# Substitutions in a nanobody against an InsH transposase domain protein

The target is a transposase InsH N-terminal domain-containing protein from Rickettsiales: MSEHQITMVSLDELVSTDHQYRRFKSLFNFKAVERELLVLETEANYKGYGTLRLFKCLLLQFMEDLSDRELECYLADSNAGKWFCDFALTKTTPDYSVFSKIRKKIGTNLLSKIFTNFGSVER

The starting binder is a nanobody: QLQLVESGGGLVQPGGSLRLSCEASGFTSRINIMGWYRQAPGKQRELVAFIIRKGITIYADSVKGRFTISRDNAKNTVYLQMNSLRPEDTAIYYCAALAKYSNRFYPYWGKGTPVTVSS

Here is the predicted structure of the unmutated complex.
């Protein structure tokens, strides 16, 4: 009978250096949205997740074309998803209702940046 | 190659309704997000609404409760039902799509359909 072993590994080590999420995370200008997200902090501290982390969850949702329930399951099961959204490996990830609530609270100006930052409009 | 063709724009009185349609053709299986932007004379293009394939929607605050975006994935068509129209809704409305290809996102735009709300 084998024993369960505790492994001391960071999430950064569990996500390959070639993972597509590393490229997407480096391309998105999170500094452009951070100040506005801090203003919304009261609602976004729902269960202690923070507005920036929840915004990254919504970004992941759009990247992977997930419903709110699929996003809940994806974050619970995916090391790459947790890494992208800045969850610690052991931190409880949000349920689906958190995503719908934060989406309503994040203004449309911030959410429209998901489209423009990933799909750069050429002029 | 992805092409977007808008229809349904026109002239309408305040309080009236219009329904815009945008049909995508080409490599449509790669479309992740579809939506609408608008540009009034002398203003920058702004988001009106968008919808992902799974039905999650986002609306500009100025149109919430009046506009409804919907999507028919089988027809690769997005619709914008615009009710209770106001003069400030006057703009050229552009269909937009974001396609995911080789782990990159590529934007596509329609040519626009004009909407005028005037008494």
């Amino acid at each position: 009978m084998s024993e369960h072993q505790i492994t001391m590994v960071s999430l950064d080590e569990l996500v390959s250096t070639d993972h597509q999420y590393r490229r997407f995370k480096s391309l998105f200008n999170f500094k452009a949205v951070e100040r506005e997200l801090l203003v919304l902090e009261t609602e976004a501290n729902y269960k202690g997740y923070g507005t920036l982390r929840l915004f990254k969850c919504l970004l992941l949702q759009f990247m992977e074309d997930l419903s709110d329930r699929e996003l809940e399951c994806y974050l619970a099961d995916s090391n790459a998803g947790k890494w992208f959204c800045d969850f610690a490996l052991t931190k409880t990830t949000p349920d689906y209702s958190v995503f719908s609530k934060i989406r309503k609270k994040i203004g449309t100006n911030l959410l429209s940046k998901i489209f423009t930052n990933f799909g750069s409009v050429e002029r | 190659q992805l092409q977007l063709v808008e229809s349904g724009g026109g002239l309408v009185q305040p309080g009236g309704s219009l329904r815009l349609s945008c049909e995508a053709s080409g490599f449509t299986s790669r479309i992740n997000i579809m939506g609408w932007y608008r540009q009034a004379p002398g203003k920058q293009r702004e988001l009106v609404a968008f919808i992902i394939r799974k039905g999650i929607t986002i609306y500009a605050d100025s149109v919430k409760g009046r506009f409804t975006i919907s999507r028919d994935n089988a027809k690769n068509t997005v619709y914008l039902q615009m009710n209770s129209l106001r003069p400030e809704d006057t703009a050229i409305y552009y269909c937009a799509a974001l396609a995911k290809y080789s782990n990159r996102f590529y934007p596509y735009w329609g040519k626009g359909t004009p909407v005028t709300v005037s008494s």

The largely helical target site combines hydrophobic Phe24, Phe62, Met63, Leu111, Phe115 and Phe118 with acidic Glu64, Asp65 and Glu70. Below, residues belong to the binder unless marked as the target's, and numbering is sequential along each chain. All structures, and all gains, losses and neutral effects, are computed rather than measured.

## Design 1: N32H

Asn32 in CDR1 hydrogen-bonds to the backbone of target Phe62. What does histidine do here?

Result: Predicted binding is essentially unchanged, so the starting nanobody remains the working design. His32 bonds to the backbone of target Met63 instead, apparently an even trade.

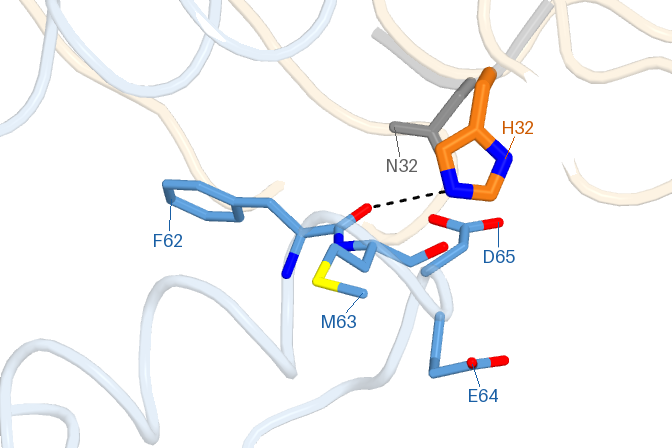
N32H beside target Phe62 to Asp65, with the old side chain gray, the new one orange and target residues blue. Throughout, dashed lines are the polar contacts of just the one model drawn; the text counts only contacts that most of the models share.

## Design 2: I58M/A96I/F105W

Ile58 in CDR2 touches target Phe62, Arg103 and Leu111. In CDR3, Ala96 meets target Phe115, and Phe105 meets target Phe24, Met63 and Phe118. How do longer or bulkier hydrophobic residues fare?

Result: Predicted binding is improved, and this becomes the working design. Met58 exchanges target Phe62 for target Gly107 and Thr108, while Ile96 and Trp105 keep the same partners. Fuller packing may explain the gain, but no single substitution can be credited.

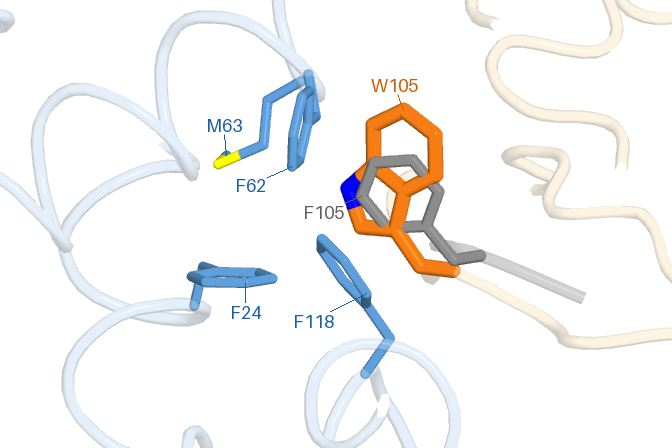
F105W with target Phe24, Met63 and Phe118.

## Design 3: I33Y/L98F/R104E/W105T

Ile33 and Leu98 share target Phe115, Arg104 lies near the like charge of target Arg23, and Trp105 covers target Phe24, Met63 and Phe118. What follows from two new rings, a charge reversal and a small polar residue?

Result: Predicted binding is much weaker, and the set is dropped. No reliable pose emerges, so contacts cannot show whether crowding or the lost tryptophan is responsible.

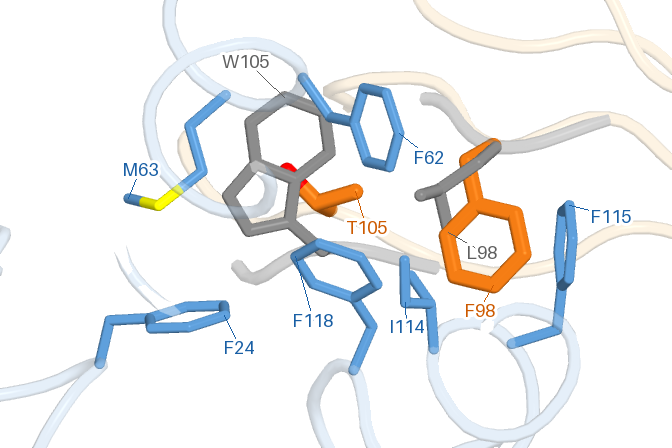
W105T and L98F laid onto the earlier pose, with target Phe24, Met63, Phe115 and Phe118.

## Design 4: W105K

Can lysine replace Trp105 against target Phe24, Met63 and Phe118?

Result: The substitution is predicted to be severely damaging, and Trp105 stays. The binder cannot be placed with confidence. A flexible, charged chain probably substitutes poorly for a broad ring on a nonpolar surface.

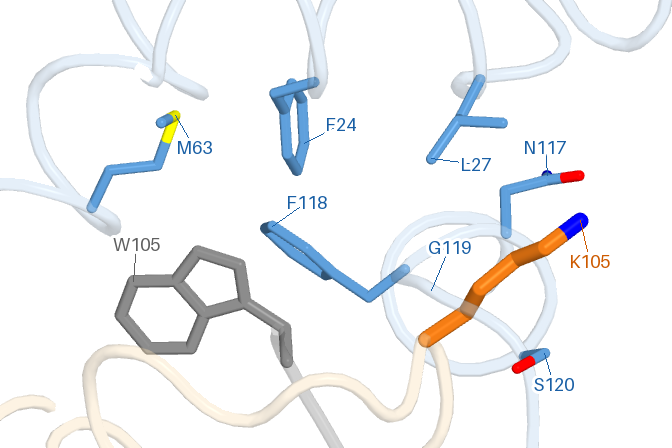
W105K laid onto the earlier pose, with target Phe24, Met63 and Phe118.

## Design 5: R53S/I96A/W105R/P107F

Arg53 forms a salt bridge with target Asp65, Ile96 touches target Phe115, Trp105 covers its hydrophobic patch, and Pro107 grazes target Phe115 and Phe118. What happens when all four change?

Result: Predicted binding is reduced, and none is kept. Ser53 hydrogen-bonds to target Asp65, Ala96 loses steady contact, and Phe107 meets target Phe115. Arg105 bonds to target Gln20 and the backbone of target Met63 but leaves both aromatic partners, one plausible cost among several.

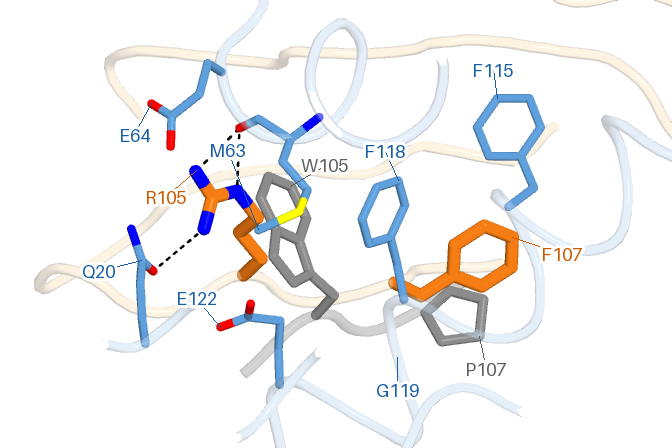
W105R and P107F with target Gln20, Met63, Phe115 and Phe118.

## Design 6: N103D

Asn103 only brushes target Gln20 and Arg23. Does a negative charge matter here?

Result: Aspartate is predicted to be tolerated without clear gain, so Asn103 stays. Asp103 forms a salt bridge with target Arg23, perhaps offset by the cost of shedding water from both charges.

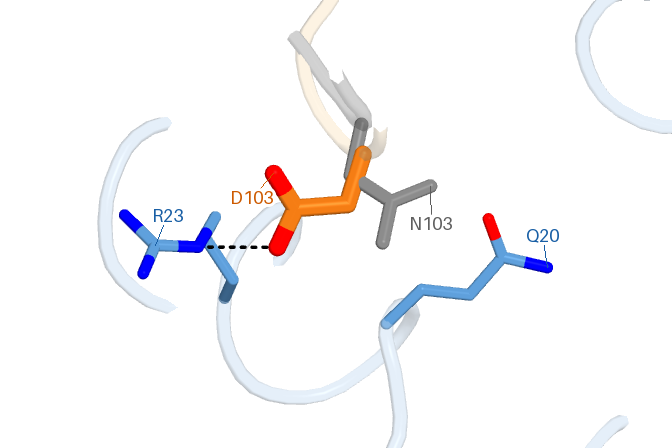
N103D with target Gln20 and Arg23.

## Design 7: W105R

Trp105 still lies against target Phe24, Met63 and Phe118. How does arginine fare on its own?

Result: It is computed to be strongly unfavorable and is discarded. Arg105 merely skims target Phe118, Gly119 and Val121. As with lysine, lost hydrophobic coverage is the likely reason.

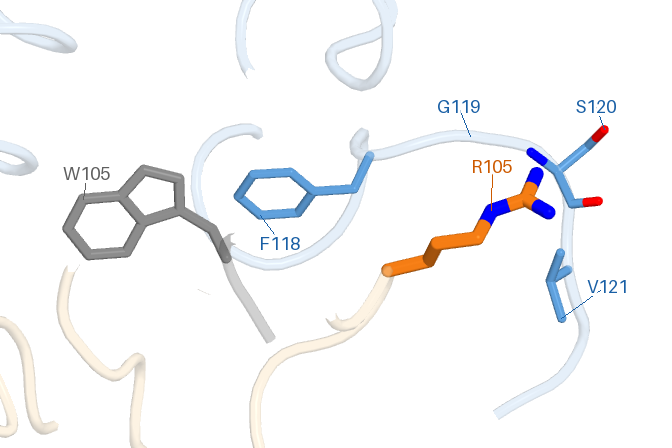
W105R with target Phe118, Gly119 and Val121, the old binder laid onto the new pose.

## Design 8: P107V

Pro107 makes only faint contact with target Phe115 and Phe118. What changes with valine?

Result: Predicted binding is stronger, and Val107 joins the working design. It rests against both rings and forms backbone-to-backbone hydrogen bonds with target Gly119 and Val121, while Tyr106 and Tyr108 also gain contacts. Replacing proline supplies a backbone NH and relaxes the chain, which probably lets CDR3 settle closer.

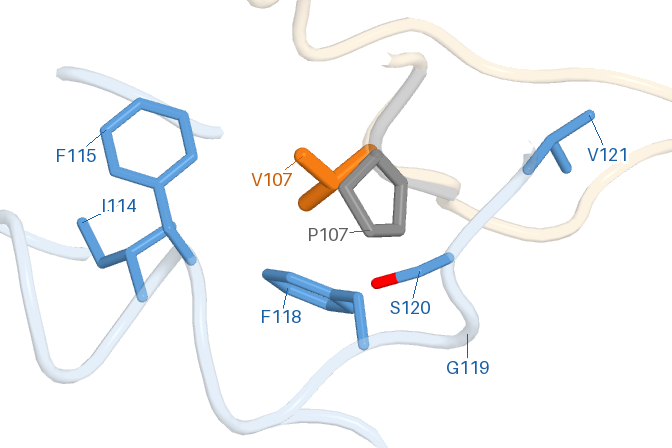
P107V with target Phe115, Phe118, Gly119 and Val121.

## Design 9: I96A

Ile96 leans on target Phe115. What does returning to alanine do?

Result: Predicted binding is about the same, and Ile96 stays. Alanine still reaches that ring, suggesting that bulk here adds little.

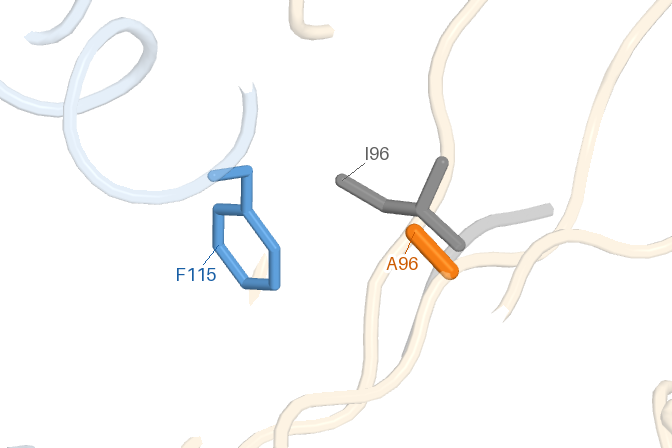
I96A with target Phe115.

## Design 10: I52T

Ile52 in CDR2 touches target Phe62. How does the smaller, more polar threonine compare?

Result: The substitution is predicted to be advantageous and is carried forward. Thr52 keeps the contact, and Arg30 now reaches target Asp65. A smaller branched residue may ease the fit, though the contacts offer no clear explanation.

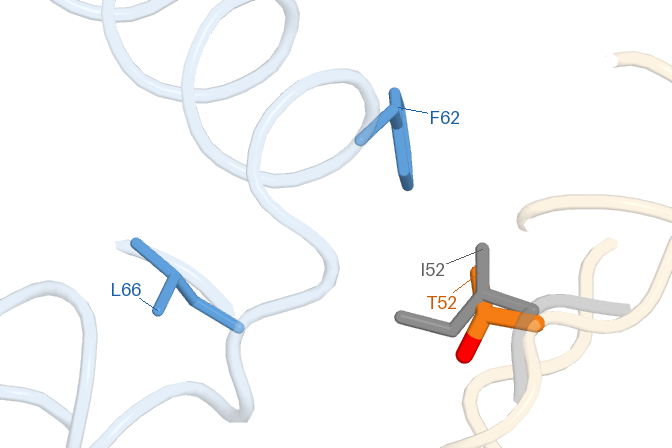
I52T with target Phe62 and Leu66.

## Design 11: I33W/F50M/I56S/K100L

Ile33 and Phe50 both contact target Phe62 and Phe115, Ile56 touches target Gln61 and Arg103, and Lys100 hydrogen-bonds to target Gln20. What comes of redistributing bulk and polarity among them?

Result: Predicted binding is sharply reduced, and the working design stands. The pose shifts, Met50 retains only target Phe115, Ser56 has no stable partner, and Leu100 cannot make lysine's hydrogen bond. Trp33 keeps both partners but may crowd them; the effects cannot be separated.

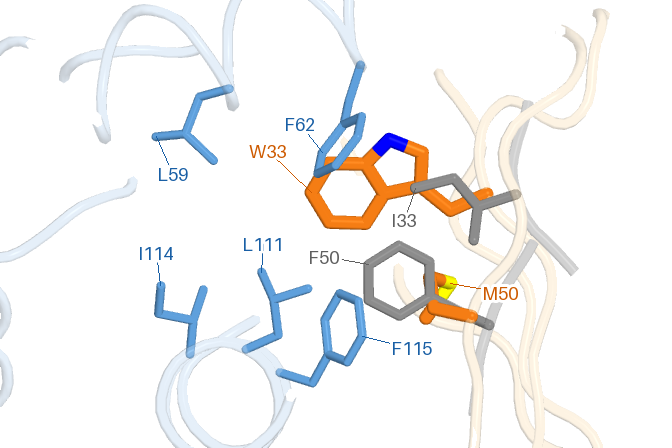
I33W and F50M with target Phe62, Leu111 and Phe115.

## Design 12: M58I

Met58 lies along target Arg103, Gly107, Thr108 and Leu111. What if the original isoleucine returns?

Result: The reversal is computed to be highly unfavorable, so Met58 stays. Ile58 contacts target Phe62 and Phe115 in place of target Arg103 and Gly107. The binder shifts, and Arg30, Tyr37 and Lys54 each lose a contact. Branching near the backbone may fit this pose less well than an extended chain.

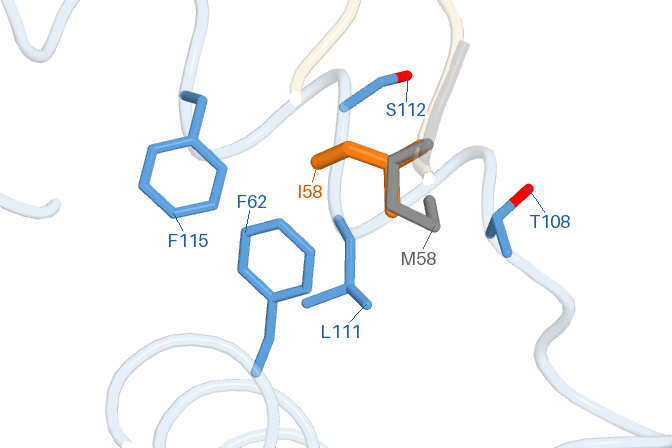
M58I with target Phe62, Thr108, Leu111 and Phe115, the old binder laid onto the new pose.

## Design 13: F50M/K54F/Y59D/I96R

Phe50 and Ile96 touch target Phe115, and Tyr59 grazes target Thr108. Lys54 bonds to the backbone of target Asp65 and pairs with target Glu70. How does the interface respond to rearranged rings and charges?

Result: Predicted binding is far weaker, with no dependable pose, and the set is rejected. Losing the salt bridge or putting a charge beside target Phe115 could contribute, but neither is isolated.

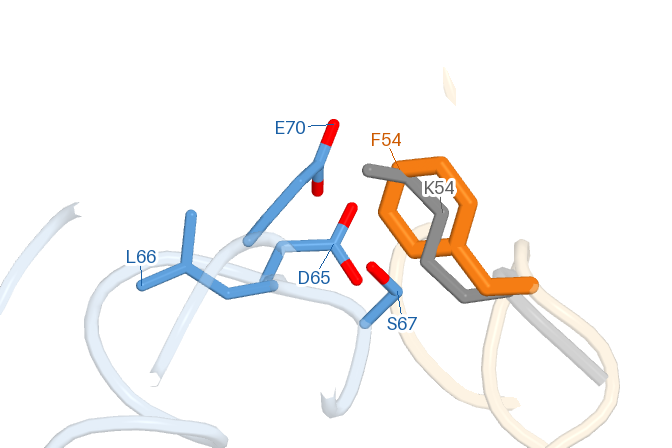
K54F with target Asp65, Ser67 and Glu70.

## Design 14: N32R/K54R/W105F

Asn32 bonds to the backbone of target Phe62 and Met63, Lys54 engages target Asp65, Ser67 and Glu70, and Trp105 touches target Met63 and Phe118. What do two arginines and a smaller ring bring?

Result: Together they are predicted to be very damaging and are not kept. Arg32 pairs with target Glu64 and Arg54 with target Glu70, but both positions lose their hydrogen bonds to the target backbone. Phe105 gains target Gln20 and Phe24 while leaving target Phe118. Charge pairing may be unable to replace the earlier close fit.

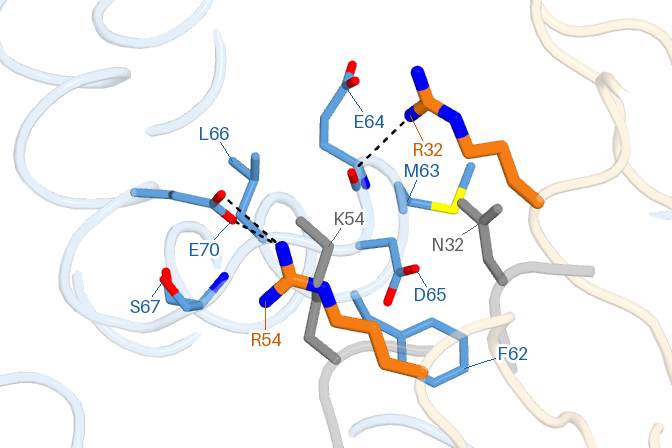
K54R and N32R with target Glu64, Asp65 and Glu70.

## Design 15: I96A

Ile96 still contacts target Phe115. With Thr52 now present, how does alanine fare?

Result: Predicted binding is again practically unchanged, and Ile96 remains. Ala96 keeps the contact, so either nonpolar residue seems sufficient.

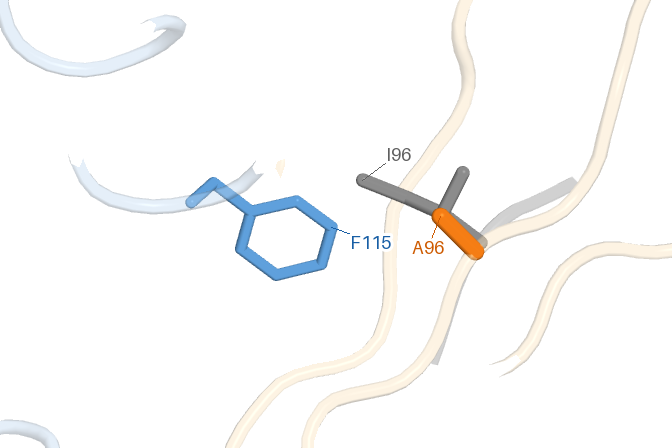
I96A beside target Phe115.

## Design 16: F50M

Phe50 in CDR2 sits against target Phe62, Leu111 and Phe115. What does methionine alone do?

Result: It is computed to be roughly neutral, and Phe50 stays. Met50 loses target Leu111 but keeps both rings, which appears to be enough. The losses in designs 11 and 13 therefore probably involve their other substitutions.

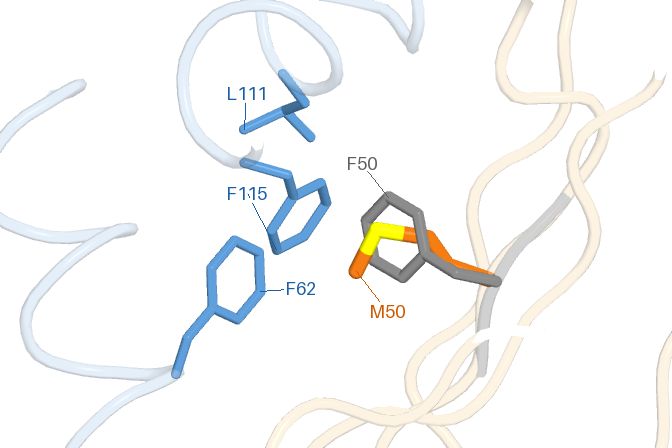
F50M with target Phe62, Leu111 and Phe115.

## Design 17: I33V/I56L/M58E/V107I

Ile33 touches target Phe62 and Phe115, Ile56 and Met58 share target Arg103, and Val107 meets target Phe115 and Phe118. What do three conservative substitutions and a new acid produce?

Result: Predicted binding is improved, and all four are kept. Val33 and Ile107 retain their aromatic partners, although Ile107 lacks valine's backbone hydrogen bonds. Leu56 and Glu58 lie against target Arg103, and framework Tyr37 gains hydrogen bonds to target Ser112. Glu58 may complement that arginine's charge, but no salt bridge appears and the credit cannot be divided.

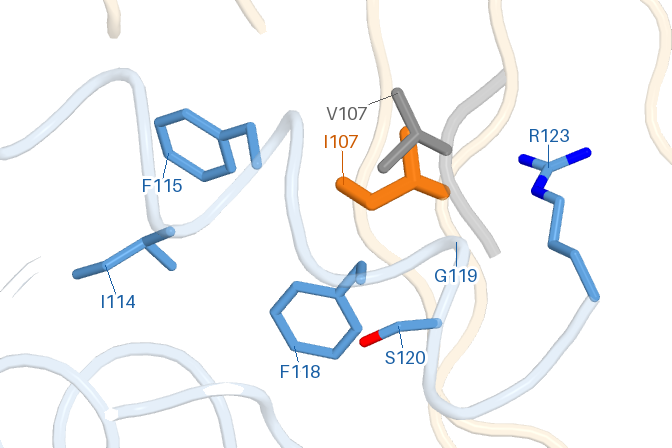
V107I with target Phe115, Phe118 and Gly119.

## What the predictions favor

Design 17 is the best overall, with a confidently modelled interface and much stronger predicted binding than the start. It carries I33V/I52T/I56L/I58E/A96I/F105W/P107I.

Its sequence is: QLQLVESGGGLVQPGGSLRLSCEASGFTSRINVMGWYRQAPGKQRELVAFITRKGLTEYADSVKGRFTISRDNAKNTVYLQMNSLRPEDTAIYYCIALAKYSNRWYIYWGKGTPVTVSS

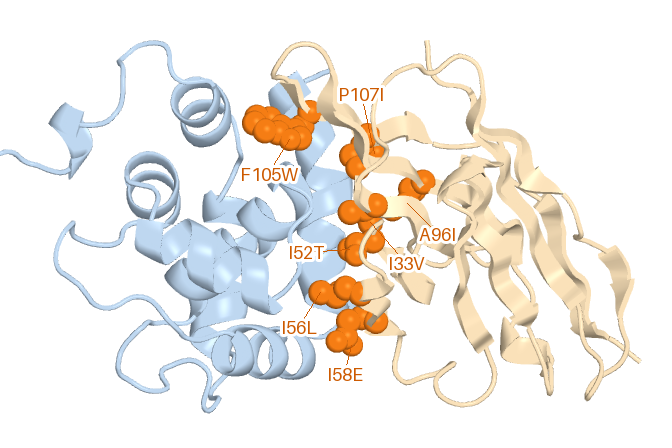
The final complex, with the target pale blue, the binder pale orange and side chains that differ from the start as orange spheres.

The predictions favor hydrophobic coverage of the target's aromatic surface. Trp105 covers target Phe24, Met63 and Phe118, while valine or isoleucine at binder position 107 meets target Phe115 and Phe118. Around target Phe62 and Phe115, the favored binders have a modest aliphatic residue at 33 and threonine at 52, and accept phenylalanine or methionine at 50 and alanine or isoleucine at 96.

Beside the acidic patch, they keep Asn32 and Lys54 bonded to the target backbone, with Arg53 and Lys54 supplying salt bridges. At binder position 58 they carry methionine or glutamate, long enough to lie along target Arg103.

The clearest binder choices to avoid are lysine or arginine at 105, proline at 107 and a return to isoleucine at 58. Large rings at 33, arginine at 32 or 96 and replacements for Lys54 are also suspect, though they appear only in combinations computed to be unfavorable.